A serine on a loop of RatA, the ribosome association toxin of Rickettsia prowazekii, sits at the center of this binding site, ringed by side chains from both halves of an antibody Fv.

The target sequence: MLSFQHTKILPYKPKKLFDLVWDIKSYPQFLPWCAAARIISENNQEVISELVIQLKGLSEKYNSRVINTITDNGIYLIDTVAISGPFEYLKSTWQFIPHSTGTELKFFINFKMTSVILDKLIGSYFTIATEKMILAFEKRAKEVIK

The starting Fv: VH: QVQLQESGPGLVKPSETLSLTCTVSGFSISDYKLHWVRQAPGKGLEWLGVIYDEDFTLYNTPFTSRLTISVDTSKNQFSLKLSSVTAADTAVYYCARLDGTTFDHWGQGTLVTVSS VL: EIVLTQSPDFQSVTPKEKVTITCRASQSVSKYLHWYQQKPDQSPKLLIKHVSTLESGIPSRFSGSGSGTDFTLTINSLEAEDAATYYCQQSNSDPLTFGQGTKLEIK

Computed backbone of the complex, before any changes:
């Protein structure tokens, strides 16, 4: 089982950051680990997508179910569950919390690979890859928001 | 050349609504996060709330039921209304511009006294 | 909410001396700690952002340091124009909060 948490304050309002993360089809343009993204189905609250992930010589393809929620107090949530691929389970959550200087961004991911060999191999790179993903989203936000 | 200037009545009766306007020049209010901060006589600074992107507002918890912050982009102004005032609301009121995470420009402040 | 406690509340100082003001946060504010100067009958003026970054136009005799919960504003070689009240302010967590202030007077 591998898990990661991250919190950061960014100078954009919650909806703009939410829209950036919700735009899954654009992920290959800026995420270094994402080689391809294909939308299988989508509506305003749910996306079924296929991602091709490349990390340190490993290449894996998986389908995910991605759901958004907006709470009564204005927090945007994006929840992801893997529905096919090399995972025994994968769960992630983005939270975009209103802040007087922008947004308090919280990210959580927890997963386990079905292969013990893959689980051990990915464990040594997981934290670095996730930190790079967060930085790539921050860089993208600076380029495309405002 | 960036300037912010508070205006409004200096005296407000208890239970009435305190109403202030901040007029800005040298920048567009649509490009910044615009805050109100107050300072009771001889006391420290208290953050009241923010407005940005024309209508996105957040208020400090004690004020959520009494405070309204709004903008008028055509006049390059933003406003504060604080209802049901008491003597505890007597303060110098500042408008301030946030750039990133800091208040880089402030108005000169206006004293509002709540008294019968 | 995060309480910022400054020390001292008041200090009378001689020109050219080094002045140190501390700010302690009730919980970590990471790098989101800023310093303002307020002269009598004036609005606050930003001095230092993100612990140690000097705002444009602020004299180099001002500096900031610290991390987490403990922060320091230093004035190296105090000048008469530095008589003012100094506030720390955090932007890590809403509500935004200020320290109670440190008043400096010139002997």
């Amino acid at each position: 089982m591998l898990s990661f948490q991250h919190t950061k304050i960014l100078p954009y309002k919650p909806k703009k950051l939410f829209d950036l993360v919700w735009d899954i089809k654009s992920y290959p343009q800026f995420l270094p680990w994402c080689a391809a993204a294909r939308i299988i189905s989508e509506n305003n609250q749910e996306v079924i997508s296929e991602l091709v992930i490349q990390l340190k010589g490993l290449s894996e393809k998986y389908n995910s179910r991605v759901i958004n929620t907006i709470t009564d107090n204005g927090i945007y949530l994006i929840d992801t569950v893997a529905i096919s691929g090399p995972f025994e389970y994968l769960k992630s959550t983005w939270q975009f919390i209103p802040h007087s200087t922008g947004t308090e961004l919280k990210f959580f991911i927890n997963f386990k690979m079905t292969s013990v060999i893959l689980d051990k191999l990915i464990g040594s790179y997981f934290t670095i890859a996730t930190e790079k993903m967060i930085l790539a989203f921050e860089k993208r936000a600076k380029e495309v928001i405002k | 050349q960036v300037q912010l200037q508070e205006s409004g009545p200096g005296l407000v009766k208890p239970s009435e609504t305190l109403s202030l306007t901040c007029t800005v020049s040298g920048f567009s209010i649509s490009d910044y996060k615009l805050h109100w901060v107050r300072q009771a006589p001889g006391k420290g600074l208290e953050w009241l709330g923010v407005i940005y992107d024309e209508d996105f507002t957040l208020y400090n918890t004690p004020f959520t039921s009494r405070l309204t912050i709004s903008v008028d982009t055509s006049k390059n102004q933003f406003s504060l209304k604080l209802s049901s005032v008491t003597a505890a609301d007597t303060a110098v009121y500042y408008c301030a511009r946030l750039d990133g995470t800091t208040f880089d420009h402030w108005g000169q402040g206006t004293l509002v006294t709540v008294s019968s | 909410e995060i309480v910022l406690t400054q020390s001292p509340d008041f200090q009378s100082v001689t020109p050219k001396e080094k002045v140190t003001i501390t700010c302690r946060a009730s919980q970590s504010v990471s790098k989101y700690l800023h310093w303002y100067q307020q002269k009598p009958d004036q609005s606050p003026k930003l001095l230092i952002k993100h612990v140690s970054t000097l705002e444009s136009g602020i004299p180099s005799r001002f500096s900031g340091s610290g991390s987490g919960t403990d922060f320091t504003l230093t004035i190296n070689s105090l000048e008469a124009e530095d008589a003012a009240t100094y506030y720390c302010q955090q932007s890590n967590s809403d509500p935004l909060t200020f320290g109670q202030g440190t008043k400096l007077e010139i002997k």

All structures and binding outcomes here are computed, and none has been measured. Antibody residues are marked VH or VL and numbered sequentially along each chain; unmarked residues belong to the target.

The serine is Ser100, in a loop running from His99 to Gly102. The Fv also reaches a second stretch, from Ile9 to Pro14. Each design is made from and compared with the reference, the best design so far, beginning with the starting Fv.

## VL S91T

Is VL S91T predicted to be affinity-enhancing, affinity-reducing or neutral?

Result: Neutral, so the reference stays. VL Ser91, in CDR-L3, hydrogen bonds to His99 through its backbone, which threonine does too. The threonine also touches Thr101, and contacts appear elsewhere, including a salt bridge from VH Asp31 to Lys146, but they bring no clear advantage.

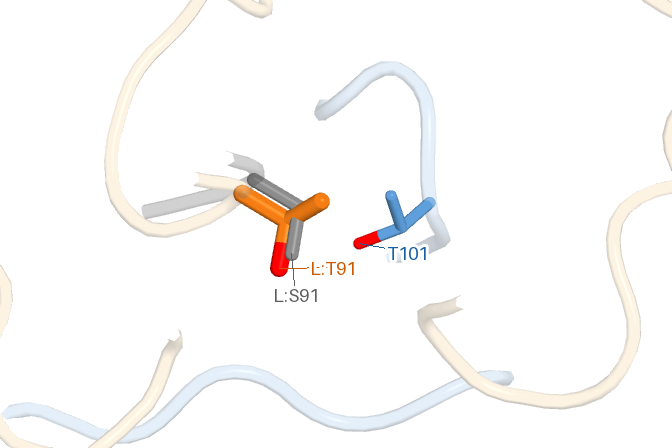
VL S91T beside target Thr101, with the old side chain in gray, the new one in orange and the target in blue. The close-ups each come from a single predicted structure, whose polar contacts are dashed; the discussion ignores those that don't recur across predictions.

## VH F56Y

Would VH F56Y be worth keeping?

Result: No, predicted binding declines. VH Phe56, in CDR-H2, rests against Pro14, a common pairing of aromatic ring and proline. With tyrosine, the complex cannot be placed reliably, so the contacts do not explain why an added hydroxyl hurts in this design.

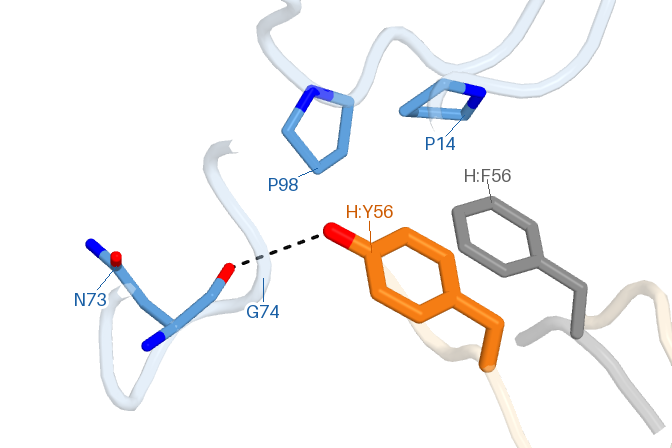
VH F56Y with target Pro14, Asn73, Gly74 and Pro98.

## VH V50Q

What does VH V50Q do to binding?

Result: It greatly weakens predicted binding. VH Val50, in CDR-H2, lines the pocket around Ser100 along with VH His35, VH Trp47 and VL Leu96. The variant has no dependable pose, but a longer, polar glutamine plausibly crowds a space suited to valine.

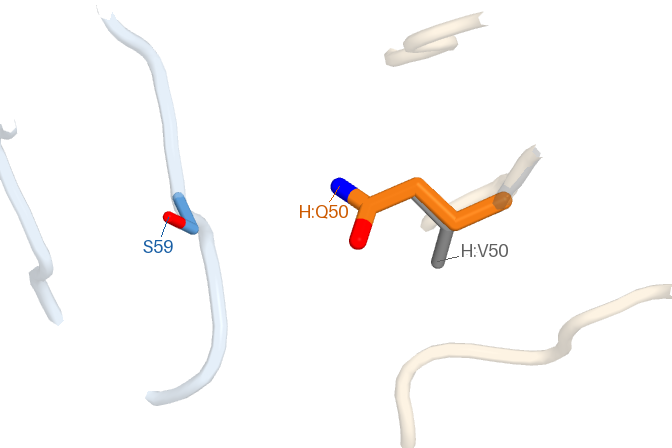
VH V50Q with target Ser59, the old binder laid onto the new pose.

## VH Y52E

How does VH Y52E affect the interaction with the target?

Result: It loosens the modeled interaction. VH Tyr52, in CDR-H2, lies against Lys13 and hydrogen bonds to the backbone of Gly102. Glutamate might seem a natural partner for lysine, yet the pose becomes uncertain. VH Asp53 already pairs with that charge, so the ring is probably more useful than a second acid.

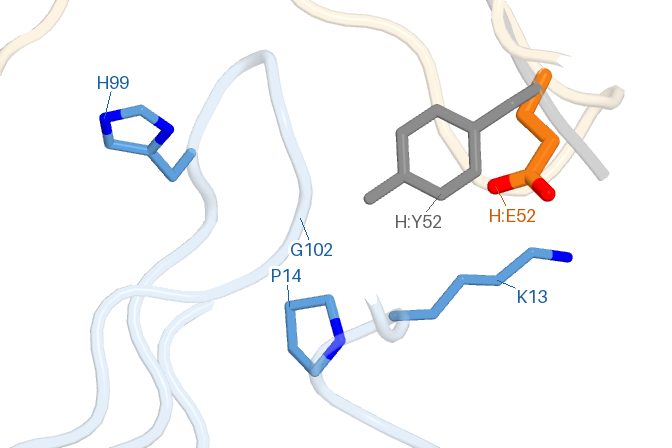
VH Y52E with target Lys13, Pro14, His99 and Gly102.

## VL Y32E

True or false: the VL Y32E variant and the reference are expected to bind about equally?

Result: True, and the reference is unchanged. VL Tyr32, in CDR-L1, leans on Ile9, whereas glutamate finds no lasting partner. Meanwhile VH Thr101 and VL Leu96 settle against the target's Thr101. Either those contacts compensate, or the ring contributes little in this design.

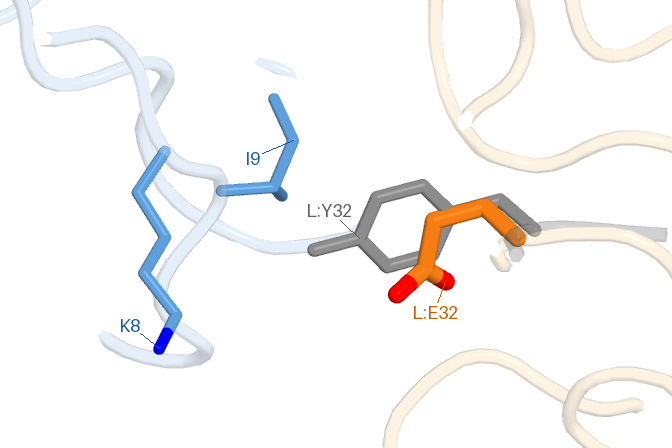
VL Y32E with target Lys8 and Ile9.

## VH T101Q

Does VH T101Q enhance affinity, reduce it or leave it alone?

Result: It enhances predicted affinity, and this design becomes the reference. VH Thr101, in CDR-H3, only grazes the target's Thr101. Glutamine both presses against that residue and hydrogen bonds to it, suggesting that the longer side chain carries a polar group across a gap threonine cannot span.

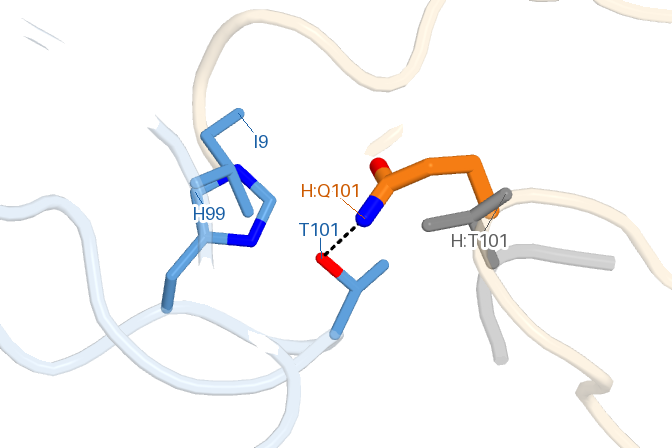
VH T101Q with target Ile9, His99 and Thr101.

## VL Y32I

Is VL Y32I worth adopting?

Result: Not especially; computed binding barely changes, and it is left out. Isoleucine is hydrophobic but shorter than tyrosine, and only brushes Ile9. VH Leu58 gains contact with Ser100, while VH Gln101 loses its hydrogen bond to the target's Thr101. Close packing on Ile9 appears dispensable in this setting.

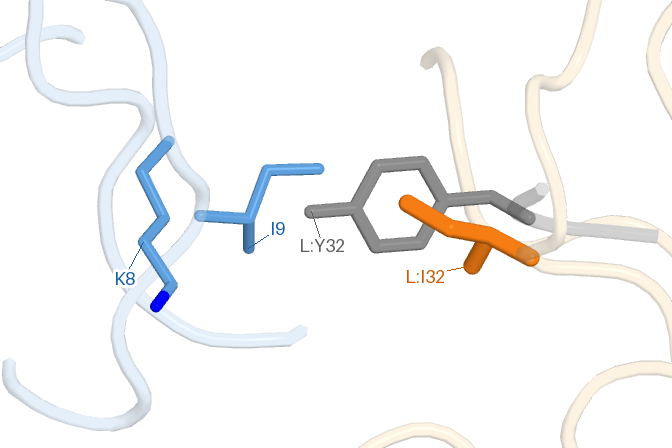
VL Y32I with target Lys8 and Ile9.

## VH L58A

What happens to binding with VH L58A?

Result: It is predicted to weaken. VH Leu58, in CDR-H2, covers Pro98 and His99, where a target strand enters the central loop. The alanine variant has no trustworthy placement, and its lone methyl group is probably too short to cover that surface.

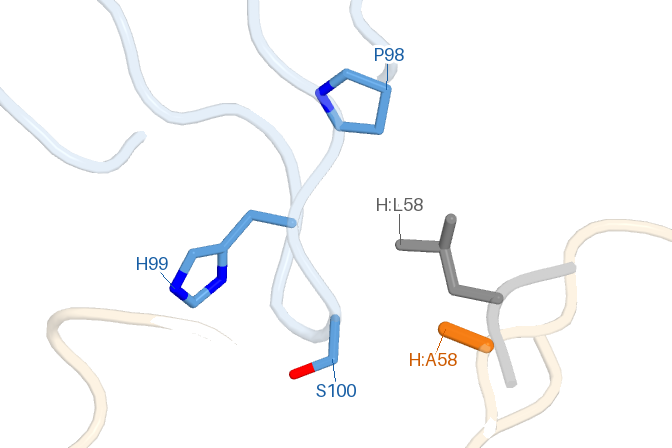
VH L58A with target Pro98, His99 and Ser100.

## VH F56L and VH Q101T

What do VH F56L and VH Q101T together do to the interaction?

Result: They loosen it sharply in the prediction. In the reference, VH Phe56 lies against Lys13 and Pro14, and VH Gln101 hydrogen bonds to the target's Thr101. This design removes the aromatic ring and undoes an earlier gain, leaving the pose unresolved. Both changes may contribute, in unknown shares.

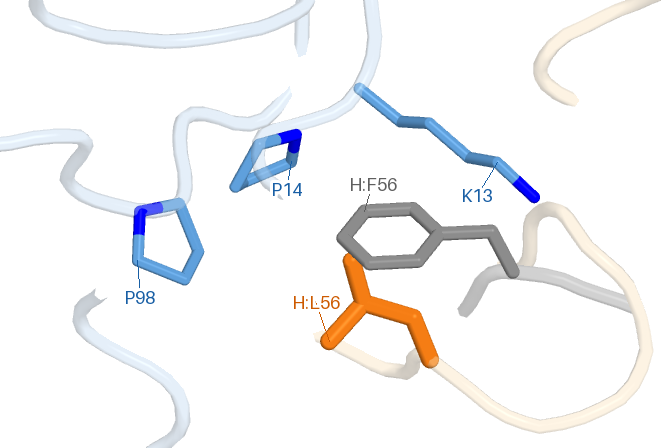
VH F56L with target Lys13, Pro14 and Pro98.

## VH F56Y alongside VH Gln101

True or false: with VH Gln101 in place, the VH F56Y variant and the reference should bind about equally?

Result: False; the variant is predicted to bind better and becomes the reference. Phenylalanine touches Lys13 and Pro14, while tyrosine keeps only Lys13, so the contacts do not explain the gain. The same mutation hurts in the starting Fv, which differs only at VH position 101. Its effect may depend on that background, or the reversal may reflect uncertainty in the modeling.

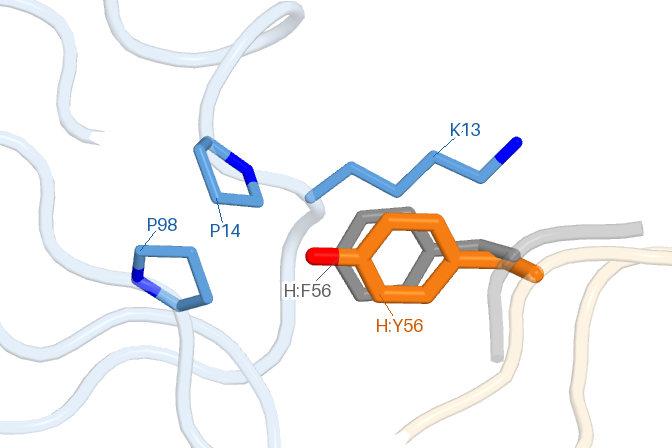
VH F56Y with target Lys13, Pro14 and Pro98.

## VH D53W

Would you class VH D53W as affinity-enhancing, affinity-reducing or neutral?

Result: Strongly affinity-reducing, as computed. VH Asp53, in CDR-H2, sits against Lys13 and forms a salt bridge with it. Tryptophan yields no credible pose. It removes the negative charge and adds considerable bulk, and either could be responsible.

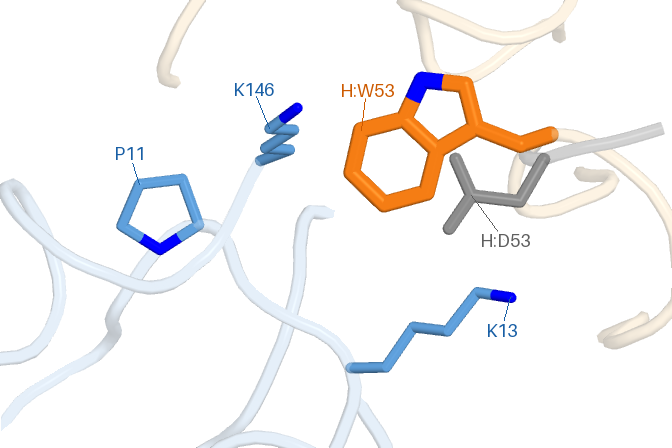
VH D53W with target Pro11, Lys13 and Lys146.

## VH K33Y and VH L58D

Would VH K33Y and VH L58D be worth keeping as a pair?

Result: No, expected binding falls steeply. VH Lys33, in CDR-H1, hydrogen bonds to the backbone of Pro11 and touches Thr101, while VH Leu58 covers Pro98 and His99. Neither replacement can be located with confidence. A short, charged aspartate seems a poor match for proline's nonpolar ring, but this design cannot separate the mutations.

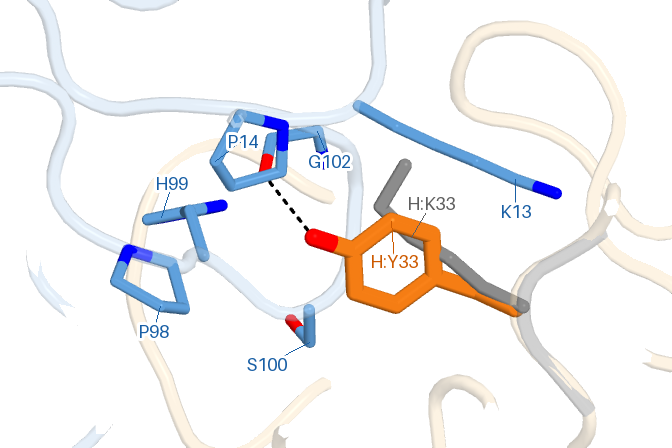
VH K33Y with target Lys13, Pro14, Pro98, His99, Ser100 and Gly102, the old binder laid onto the new pose.

## VH L98H

What does VH L98H do to binding?

Result: It weakens modeled binding. VH Leu98, in CDR-H3, contacts the target's Thr101, and so does histidine. However, VH Gln101 loses both its hydrogen bond and its packing there. The rigid, polar ring may displace this neighbor, a cost apparently not repaid by new contacts from VH Lys33 to Pro11 and VL Leu96 to Thr101.

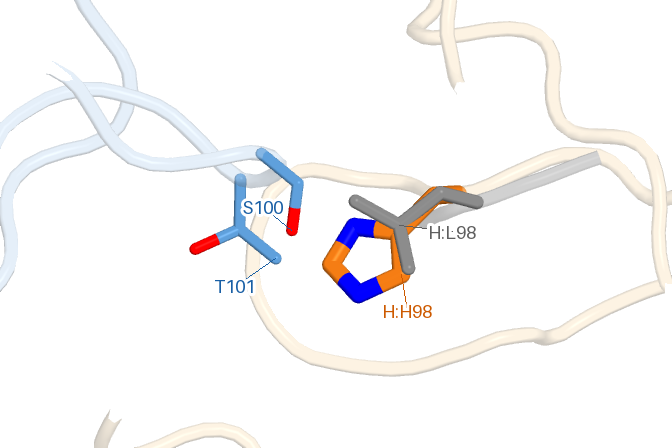
VH L98H with target Ser100 and Thr101.

## VH V50T and VH L58V

How does the interaction respond to VH V50T with VH L58V?

Result: It is predicted to loosen greatly. Both swaps look conservative, yet no convincing complex emerges. Threonine puts a hydroxyl where VH Val50 offers Ser100 a nonpolar surface, and valine shortens the reach of VH Leu58 toward Pro98 and His99. Either or both may spoil a close fit.

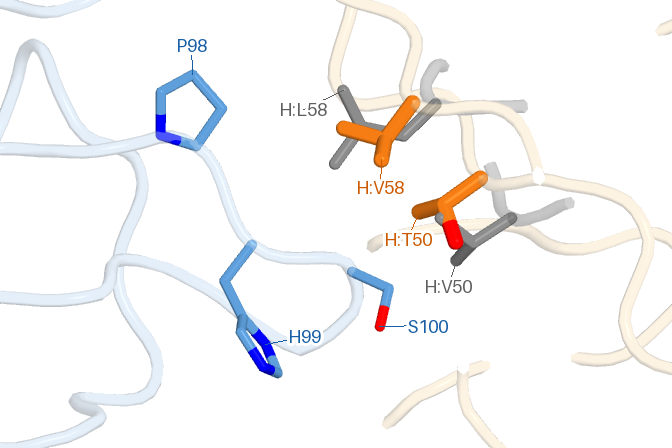
VH L58V and VH V50T with target Pro98, His99 and Ser100.

## VH Y52W and VL Y32W

True or false: a design with VH Y52W and VL Y32W is expected to bind about as well as the reference?

Result: False; its predicted binding is far worse. VH Tyr52 rests on Lys13 and VL Tyr32 on Ile9, but where the tryptophans sit is uncertain. The larger rings may not fit at one site or both.

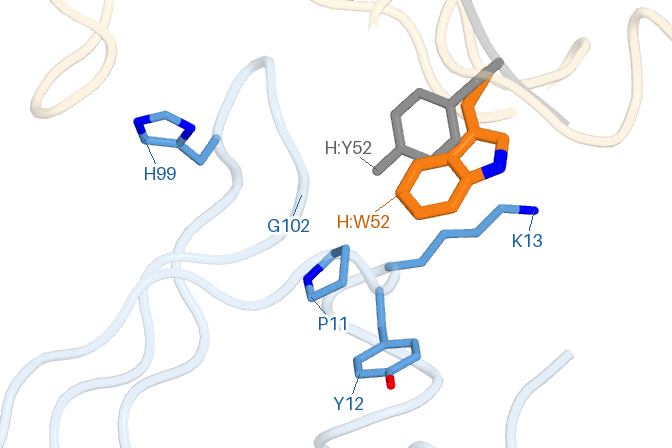
VH Y52W with target Pro11, Tyr12, Lys13, His99 and Gly102.

## VH K33F and VL N92K

Is the combination of VH K33F and VL N92K affinity-enhancing, affinity-reducing or neutral?

Result: Affinity-enhancing in the model, and both mutations join the reference. VH Phe33 gives up lysine's hydrogen bond to Pro11 but nestles against Tyr12, Lys13, Thr101 and Gly102, bridging both stretches of the site. In CDR-L3, VL Lys92 keeps the backbone hydrogen bond to His99 and adds a salt bridge to Glu104.

Elsewhere, VH Asp31 pairs with Lys146, VH His35 hydrogen bonds to the Ser100 backbone, and VH Tyr56 reaches Pro98. Broader packing and charge pairing could both help, and neither mutation can be credited alone.

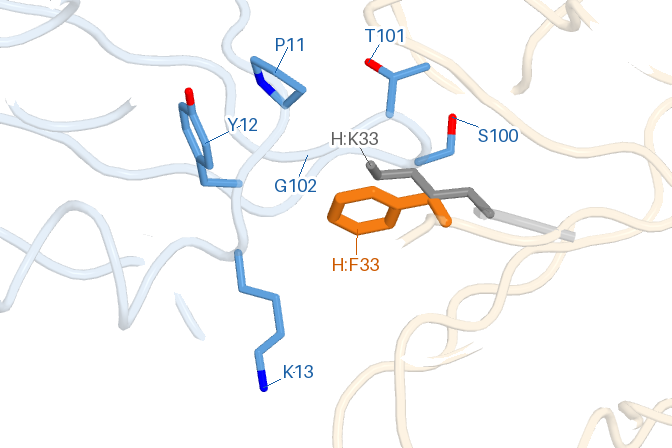
VH K33F with target Pro11, Tyr12, Lys13, Ser100, Thr101 and Gly102.

## VL Y32F

Would VL Y32F earn a place in the design?

Result: No, predicted binding declines. In this reference, VL Tyr32 both touches Ile9 and hydrogen bonds to its backbone. Phenylalanine, lacking the hydroxyl, keeps only the packing. The salt bridge from VL Lys92 to Glu104 also goes, as does packing of VH Asp53 against Lys13 and VH Gln101 against Ile9. The earlier neutral swaps here start from references without that hydrogen bond, which may explain the difference.

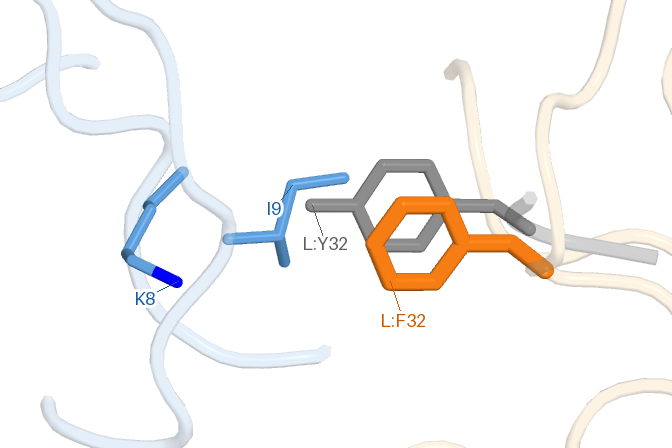
VL Y32F with target Lys8 and Ile9.

## VL D94E

What effect does VL D94E have on binding?

Result: It severely weakens computed binding. VL Asp94, in CDR-L3, fits against His99 and Ser100 and hydrogen bonds to both the backbone and side chain of the serine. Glutamate preserves the charge but leaves the pose in doubt. Its extra methylene probably pushes the carboxylate out of position.

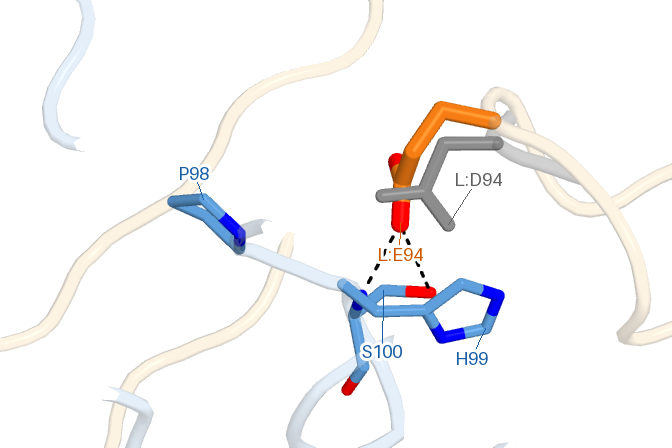
VL D94E with target Pro98, His99 and Ser100.

## The overall best design

The best design carries VH K33F, VH F56Y, VH T101Q and VL N92K. It is predicted to bind far better than the starting Fv, and its interface is modeled with confidence.

Its sequence: VH: QVQLQESGPGLVKPSETLSLTCTVSGFSISDYFLHWVRQAPGKGLEWLGVIYDEDYTLYNTPFTSRLTISVDTSKNQFSLKLSSVTAADTAVYYCARLDGQTFDHWGQGTLVTVSS VL: EIVLTQSPDFQSVTPKEKVTITCRASQSVSKYLHWYQQKPDQSPKLLIKHVSTLESGIPSRFSGSGSGTDFTLTINSLEAEDAATYYCQQSKSDPLTFGQGTKLEIK

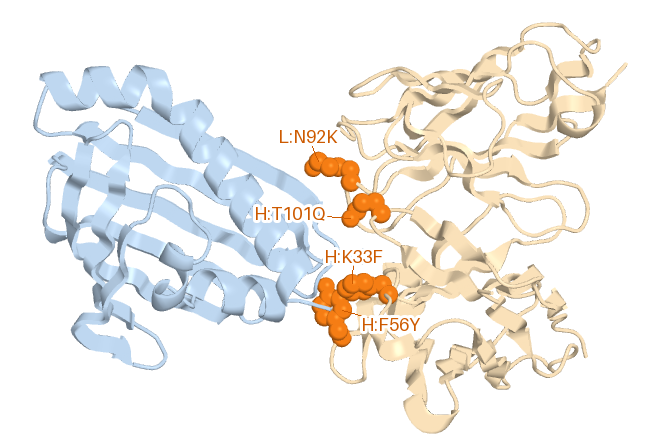
The whole final complex, with the target in pale blue, the binder in pale orange and side chains that differ from the start as orange spheres.

## What RatA wants from a binder

The predictions favor a close fit around the Ser100 loop: a short acid at VL 94, a compact nonpolar valine at VH 50, and a full-length leucine at VH 58 over Pro98 and His99. Against the target's Thr101, they favor leucine at VH 98 and a glutamine at VH 101 long enough to hydrogen bond.

Around Lys13, the preferred arrangement is aspartate at VH 53 among aromatic rings at VH 33, VH 52 and VH 56. In the final model, VH Tyr56 also hydrogen bonds to the backbones of His99 and Gly102, though its advantage appears only with VH Gln101 present. VH Phe33 is supported as a pair with VL Lys92, which reaches Glu104. VL 32 tolerates change early on, but tyrosine is preferred once it bonds to the Ile9 backbone.

The predictions argue against longer side chains at VH 50 or VL 94, trimming VH Leu58, histidine at VH 98, an acid at VH 52, and bulk in place of the charge at VH 53. Near the central serine, even conservative swaps look risky.